User: The target is the M protein from Helicobacter pylori.

Target sequence: MLENDKQVLNNEKIELSNDITKLTAEKDDLLKTKENLTKEKENLNTDLSNAKNEASQTSQKLKDLQQKHAPYDKLEKLYAVFLEVKECLIFGFVKDTHNAMDLIGYVLSDSKYYVEEFYRKTQQELMNKNSDKGEKLVALFDLLFECIKDKKFKRLETLSSYNSACITLYPEQSSTGNIQRVVLRGYSYNDKIMPSIVDMGG

Starting minibinder: QPPYDNYENEEDFSFALYLLHLEFLELADIIENDDDGDGGEDDEEELEELWEELQAFARAYLAFIHRERARAQ

Reply: All structures and binding outcomes here are computed predictions, with no measured affinities behind them.

User: Suppose someone swaps H21V into the binder. Is that an upgrade for binding?

Reply: No, a predicted downgrade. H21, on the binder's first helix, lies against the target's L108 and hydrogen-bonds to the backbone of C147. Valine reaches only the target's L75. Its shorter side chain cannot hydrogen-bond, which probably explains the loss. The starting sequence remains the working design.

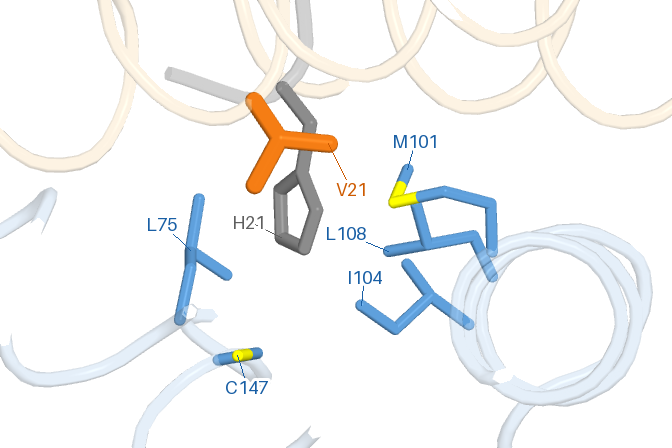
H21V near the target's L75, L108 and C147, with the old side chain gray, the new one orange and target residues blue. These views use one predicted model apiece and draw its polar contacts as dashes; a bond that most other predictions lack is treated as absent in the text.

User: What is your best estimate for D29T: does it strengthen, weaken or preserve binding?

Reply: It preserves it, by this estimate. D29, on the first helix, forms a salt bridge with the target's K149, while threonine only grazes Q67 and P71. That bridge seems dispensable, perhaps because the binder's E32 also pairs with K149. A tie leaves the working design unchanged.

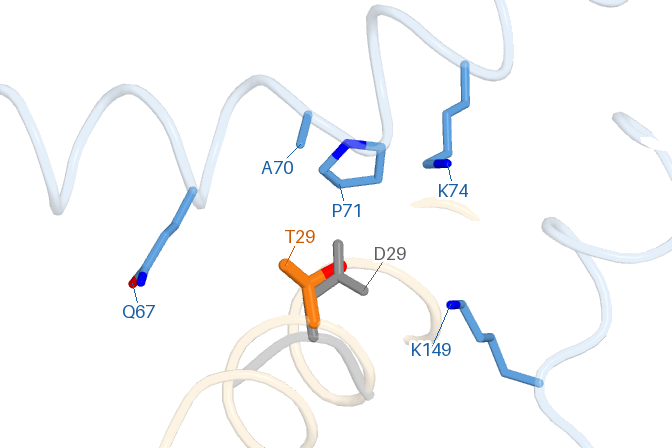
D29T with the target's Q67, P71 and K149.

User: What happens to binding with F24W+L54V+R59S?

Reply: It likely stays put. On the first helix, W24 keeps phenylalanine's contact with the target's K149 and adds a hydrogen bond to the I148 backbone. On the second, V54 still meets the target's L108, but S59 loses arginine's backbone hydrogen bond to S109. Gains and losses may cancel, and none of the edits is kept.

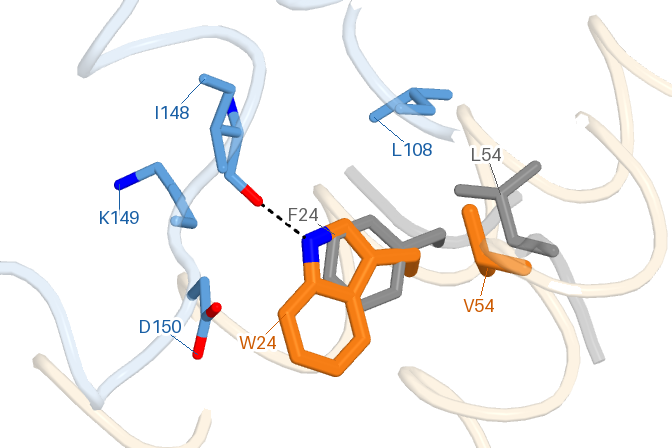
F24W and L54V with the target's L108, I148 and K149.

User: Which binds more tightly, the Y61L candidate or the working design?

Reply: The working design, by a wide predicted margin. Y61, on the second helix, hydrogen-bonds to the target's D102. Leucine offers that carboxylate no partner, and the candidate has no reliably placed complex. Tyrosine's hydroxyl, its ring or both appear important, so Y61 stays.

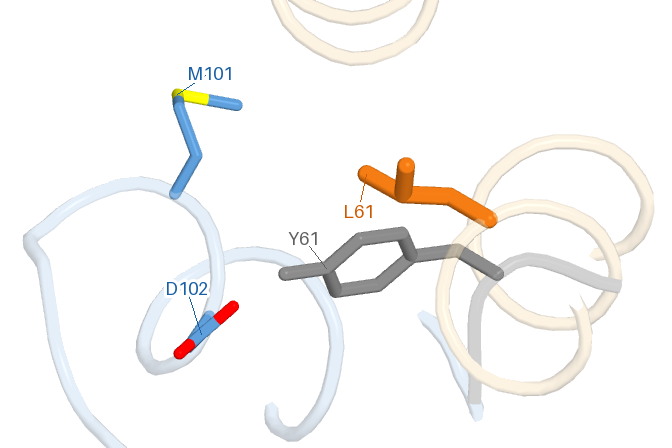
Y61L with the target's M101 and D102.

User: In short, what is the expected effect of A28Q+D29N+Y61L?

Reply: It is expected to diminish binding sharply. The edits replace A28 and D29, which contact the target's K149, and again remove the tyrosine that bonds to D102. No dependable binding arrangement emerges. Y61L does this alone, so the rejected candidate says little about the other edits.

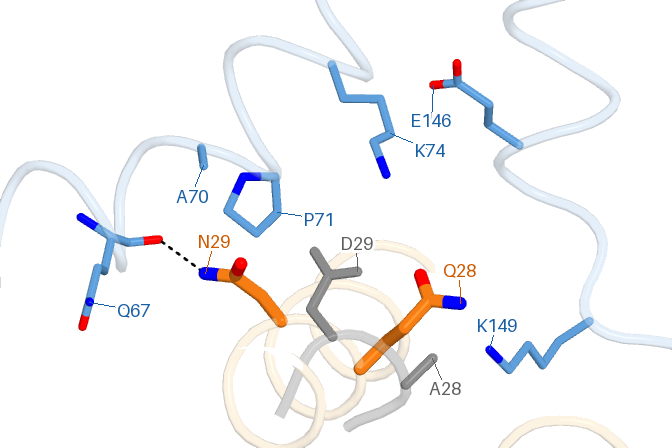
A28Q and D29N with the target's P71, E146 and K149.

User: Up, down or flat: how does L25E affect binding?

Reply: Far down, in the prediction. L25, on the first helix, nestles among the target's P71, L75, C147 and K149. Glutamate retains only K149, and the binder's distant H66 also loses hold of the target's Y106. A charge probably sits poorly in this largely nonpolar patch, so leucine stays.

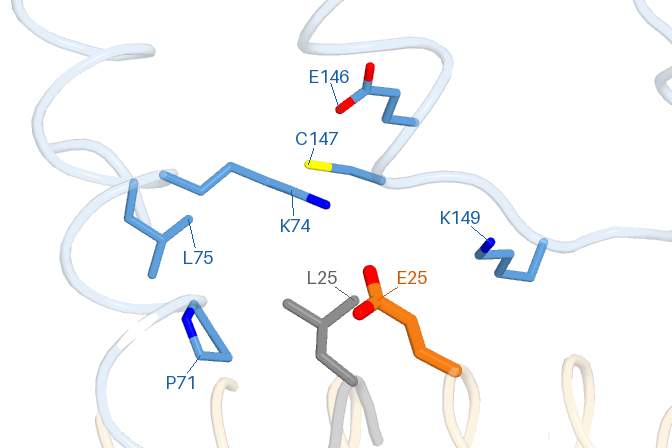
L25E with the target's P71, L75, C147 and K149.

User: Would Y18F+E32Y+H66K be an upgrade?

Reply: No, more of a wash, as modelled. On the first helix, F18 keeps the target's Y72, L75 and M101 but loses Y79, and Y32 gives up the salt bridge to K149. On the second, K66 still leans on the target's Y106 without histidine's hydrogen bond. Those polar links look expendable in this combination, which is not adopted.

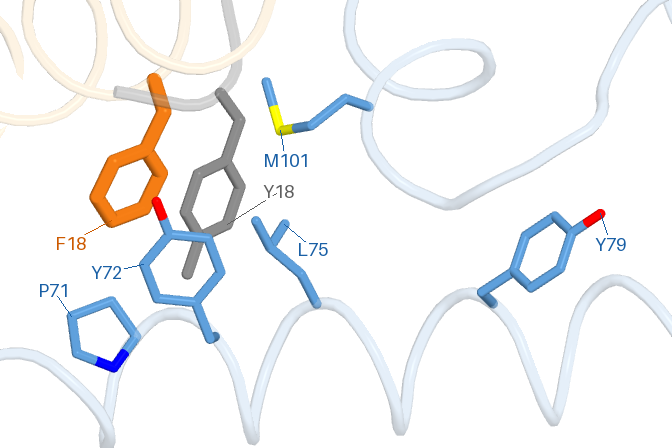
Y18F with the target's Y72, L75, Y79 and M101.

User: By your estimate, does A28R strengthen, weaken or preserve binding?

Reply: It is estimated to preserve it. Alanine simply touches the target's K149, whereas arginine also bonds to that residue's backbone and reaches K151. However, the binder's L25 loses the target's C147, and its E48 comes close to the like-charged D150. These costs may offset the new contacts, and A28 stays.

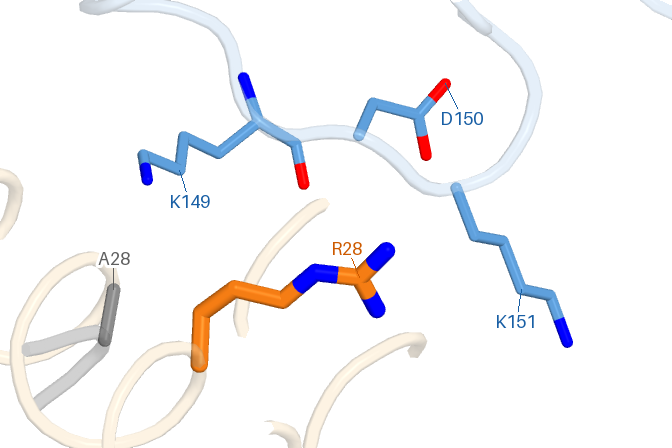
A28R with the target's K149, D150 and K151.

User: What happens to binding with L25K+W51R+L54I?

Reply: It likely falls steeply, with no credible complex predicted. L25 loses its nonpolar character, as does much of the second helix's W51, which covers the target's L108, I148 and D150. Nearby L54, also on the target's L108, changes shape. New charges against greasy surfaces are a plausible cause, but no single edit can be blamed. All are discarded.

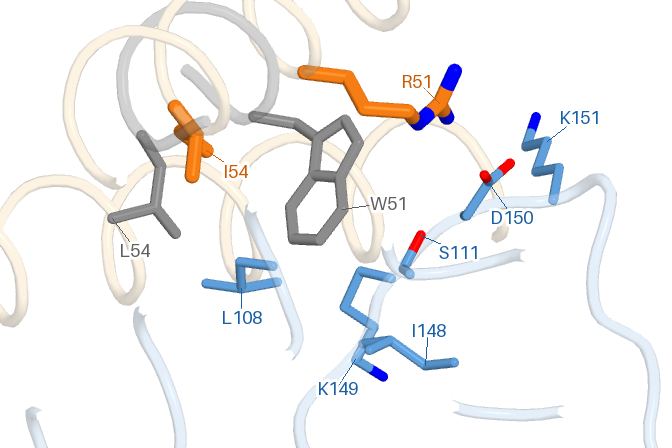
W51R and L54I with the target's L108, I148 and D150.

User: Which binds more tightly, the R59K candidate or the working design?

Reply: Neither; they look equivalent in the prediction. Lysine still rests on the target's S109 but drops arginine's hydrogen bond to its backbone. The binder's Q55 takes up that role, shifting from the target's L108. Position 59 seems accommodating, and the working design keeps R59.

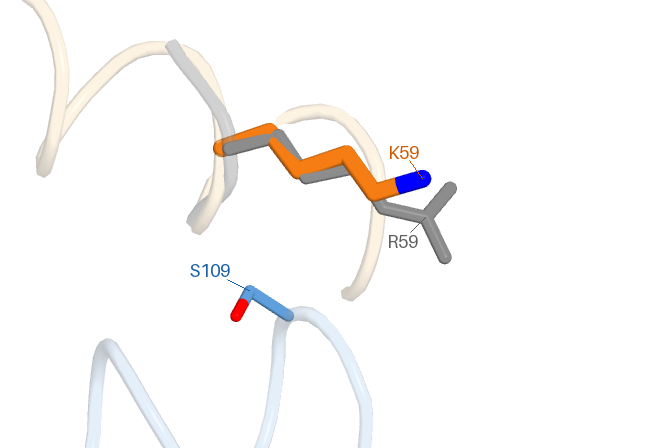
R59K with the target's S109.

User: Briefly, what effect is expected from L25F?

Reply: It is expected to diminish binding. Phenylalanine keeps the target's K149 but loses leucine's contacts with P71, L75 and C147. Being hydrophobic is apparently not enough here: a large, flat ring seems to fit less well than leucine, which is retained.

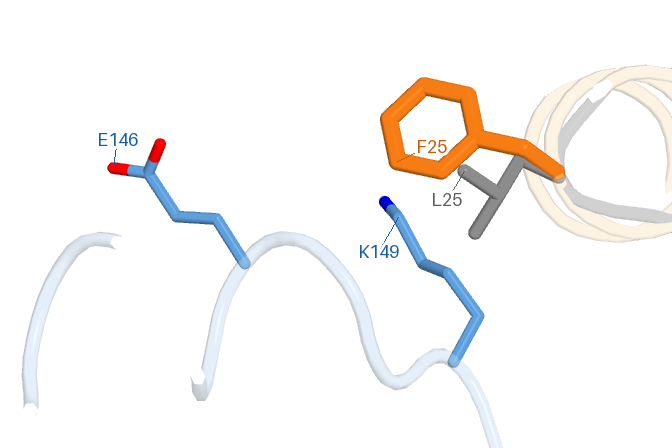
L25F with the target's E146 and K149, the old binder overlaid on the new pose.

User: Up, down or flat for A58H?

Reply: Down, and heavily, by prediction. A58, on the second helix, sits close against the target's G105, L108 and S109. With histidine, the binder finds no convincing placement. Glycine lets a neighboring helix approach closely, so there is probably little room for more than a methyl group. Alanine stays.

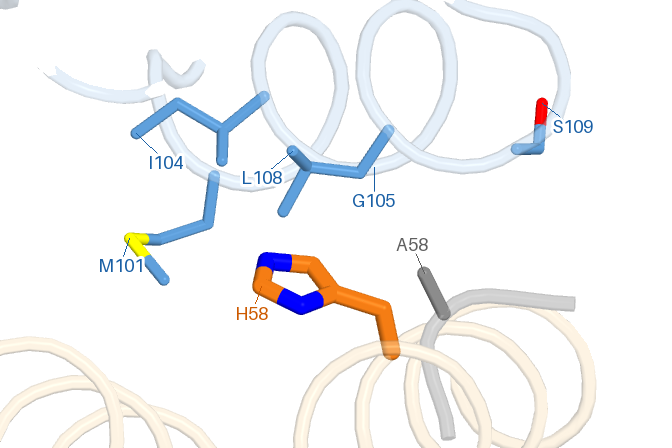
A58H with the target's G105, L108 and S109.

User: Suppose S14R goes in. Is that an upgrade?

Reply: Yes, a predicted upgrade. S14, on the first helix, touches only the target's M101. Arginine keeps that contact and extends to N99 in the adjoining loop, while the binder's Y61 now also presses against D102. No new salt bridge appears, so the gain may come from reach and packing. S14R enters the working design.

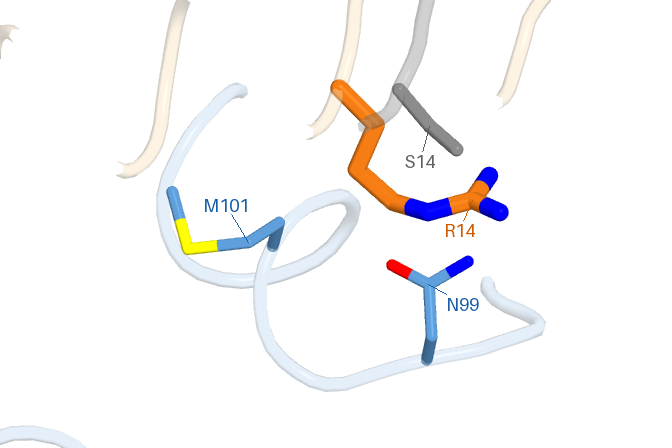
S14R with the target's N99 and M101.

User: Would you estimate that L22Q strengthens, weakens or preserves binding?

Reply: Preserves it, by this estimate. At this first-helix position, glutamine lies on the target's P71 just as leucine does. The binder's Y18 gains contact with P71 and its H21 with I104, without a clear benefit. The site seems to accept a polar side chain, but the working design keeps L22 here.

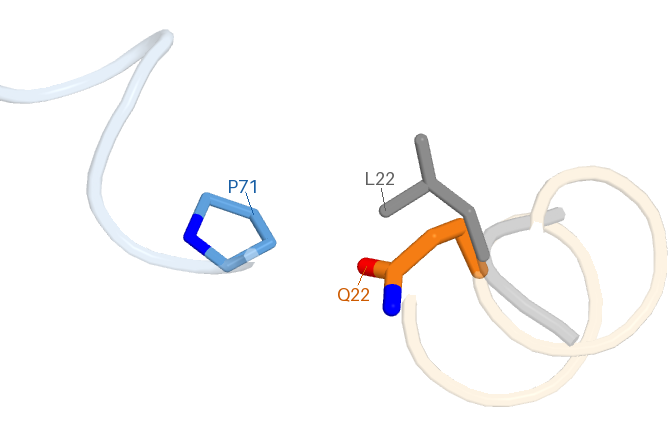
L22Q with the target's P71.

User: What happens to binding with R69Q?

Reply: It likely drops a long way. R69, late in the second helix, forms a salt bridge with the target's D102, bonds to the D96 backbone and lies against H98. The shorter, neutral glutamine merely brushes D96, and the binder's E10 ends up near the like-charged D102. This acidic patch appears to need arginine's charge and reach, so R69 stays.

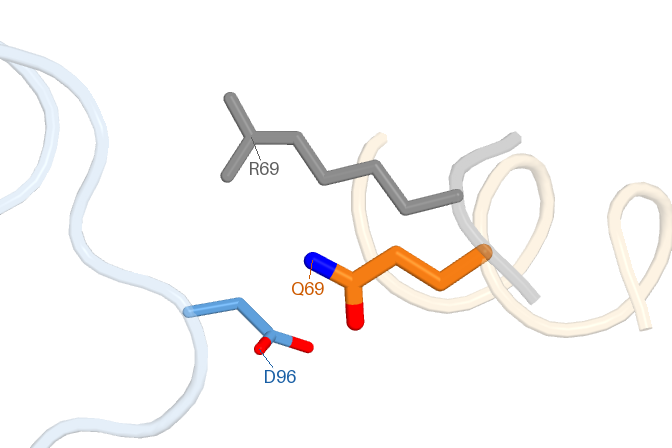
R69Q with the target's D96, the old binder overlaid on the new pose.

User: Compare F24L+E48L+A58M with the working design: which binds more tightly?

Reply: The working design is predicted to, by far. F24 rests on the target's K149, the second helix's E48 only skims K151, and A58 faces G105. After the edits, no trustworthy complex forms. Crowding at position 58 would agree with A58H, though the other edits may contribute. None is kept.

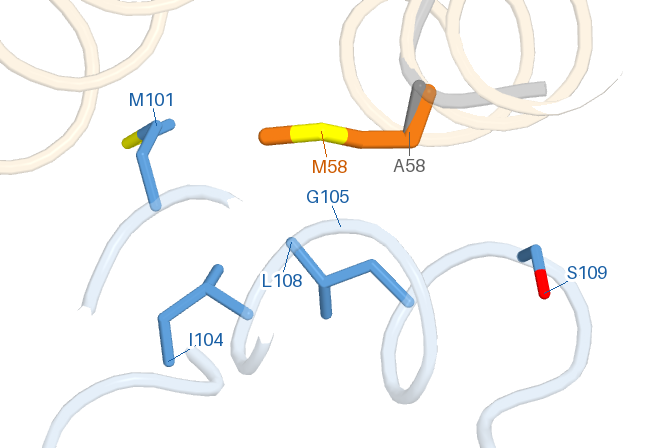
A58M with the target's I104, G105 and L108.

User: What is the short answer on the expected effect of R14L+L62H+I65F?

Reply: Greatly diminished binding is expected. R14L removes the arginine that reaches the target's N99. On the second helix, L62H makes a contact with the target's G105 and Y106 more polar, and I65F adds bulk beside D102. Without a reliable structure, these effects cannot be separated. The working design stands.

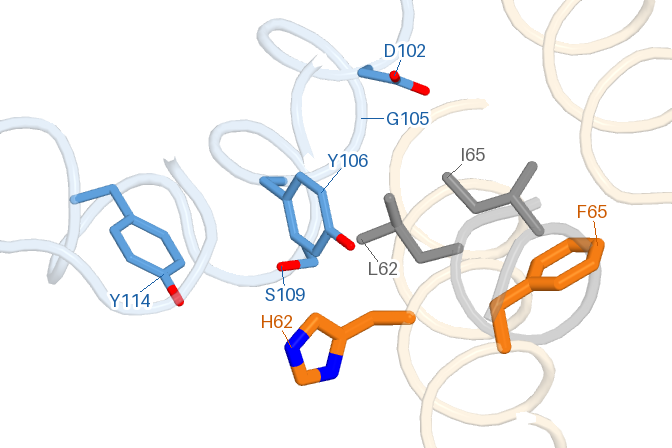
L62H and I65F with the target's D102, G105 and Y106.

User: Up, down or flat for Y18F+L22Q+Q55V?

Reply: Up, according to the prediction. In the working design, Y18 touches the target's L75 and M101, and F18 adds P71 and Y72. Q22 stays on P71, and the binder's H21 gains I104. On the second helix, V55 gives up glutamine's hydrogen bond to the target's L108 backbone and makes little contact.

Fuller packing around F18 may help, but L22Q alone and Y18F in another combination both tie, and Q55V is never tried alone. The credit belongs to the set, which joins the working design.

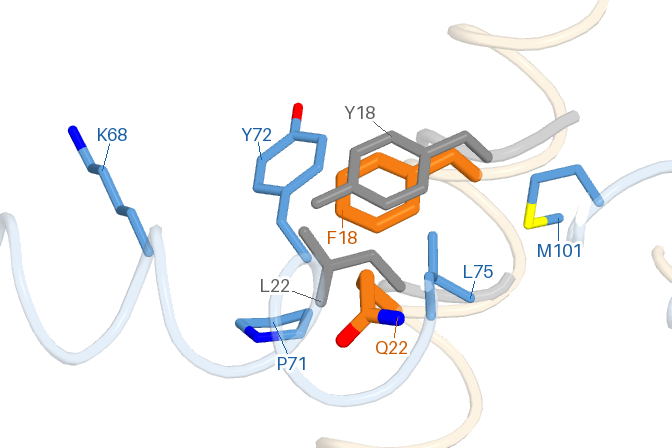
Y18F and L22Q with the target's P71, Y72, L75 and M101.

User: Which design is best overall, and what does this target want from a binder?

Reply: The best carries S14R+Y18F+L22Q+Q55V. It is predicted to bind far better than the start, with a confidently modelled interface.

Final sequence: QPPYDNYENEEDFRFALFLLHQEFLELADIIENDDDGDGGEDDEEELEELWEELVAFARAYLAFIHRERARAQ

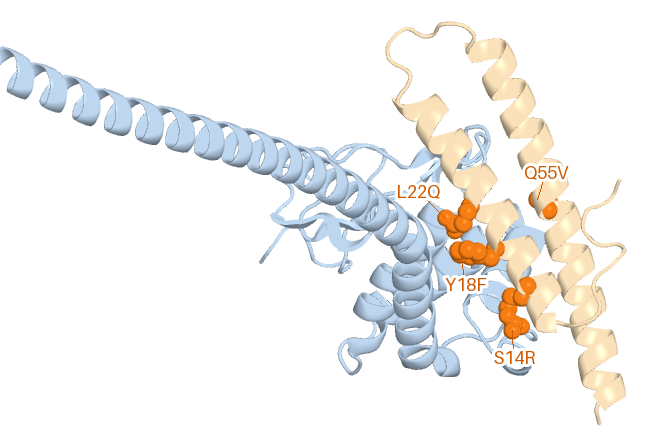
The whole final complex, with the target pale blue, the binder pale orange and side chains that differ from the start as orange spheres.

On the binder's first helix, the predictions favor a long arginine at 14 reaching the target's N99 and M101, and an aromatic ring at 18 over L75 and M101. They favor histidine at 21, bonding to the target's C147 backbone, and leucine at 25 beside C147 and K149.

On the second helix, they favor a small alanine at 58 against the target's G105, with Y61 and R69 both engaging its D102. The binder's W51 and L62 supply hydrophobic packing and seem worth keeping, though each is changed only alongside other edits. Binder positions 22, 28, 29 and 59 look more forgiving.

The predictions argue against a charge or a large ring at 25, bulk at 58, and stripping away the polar groups at 21, 61 or 69.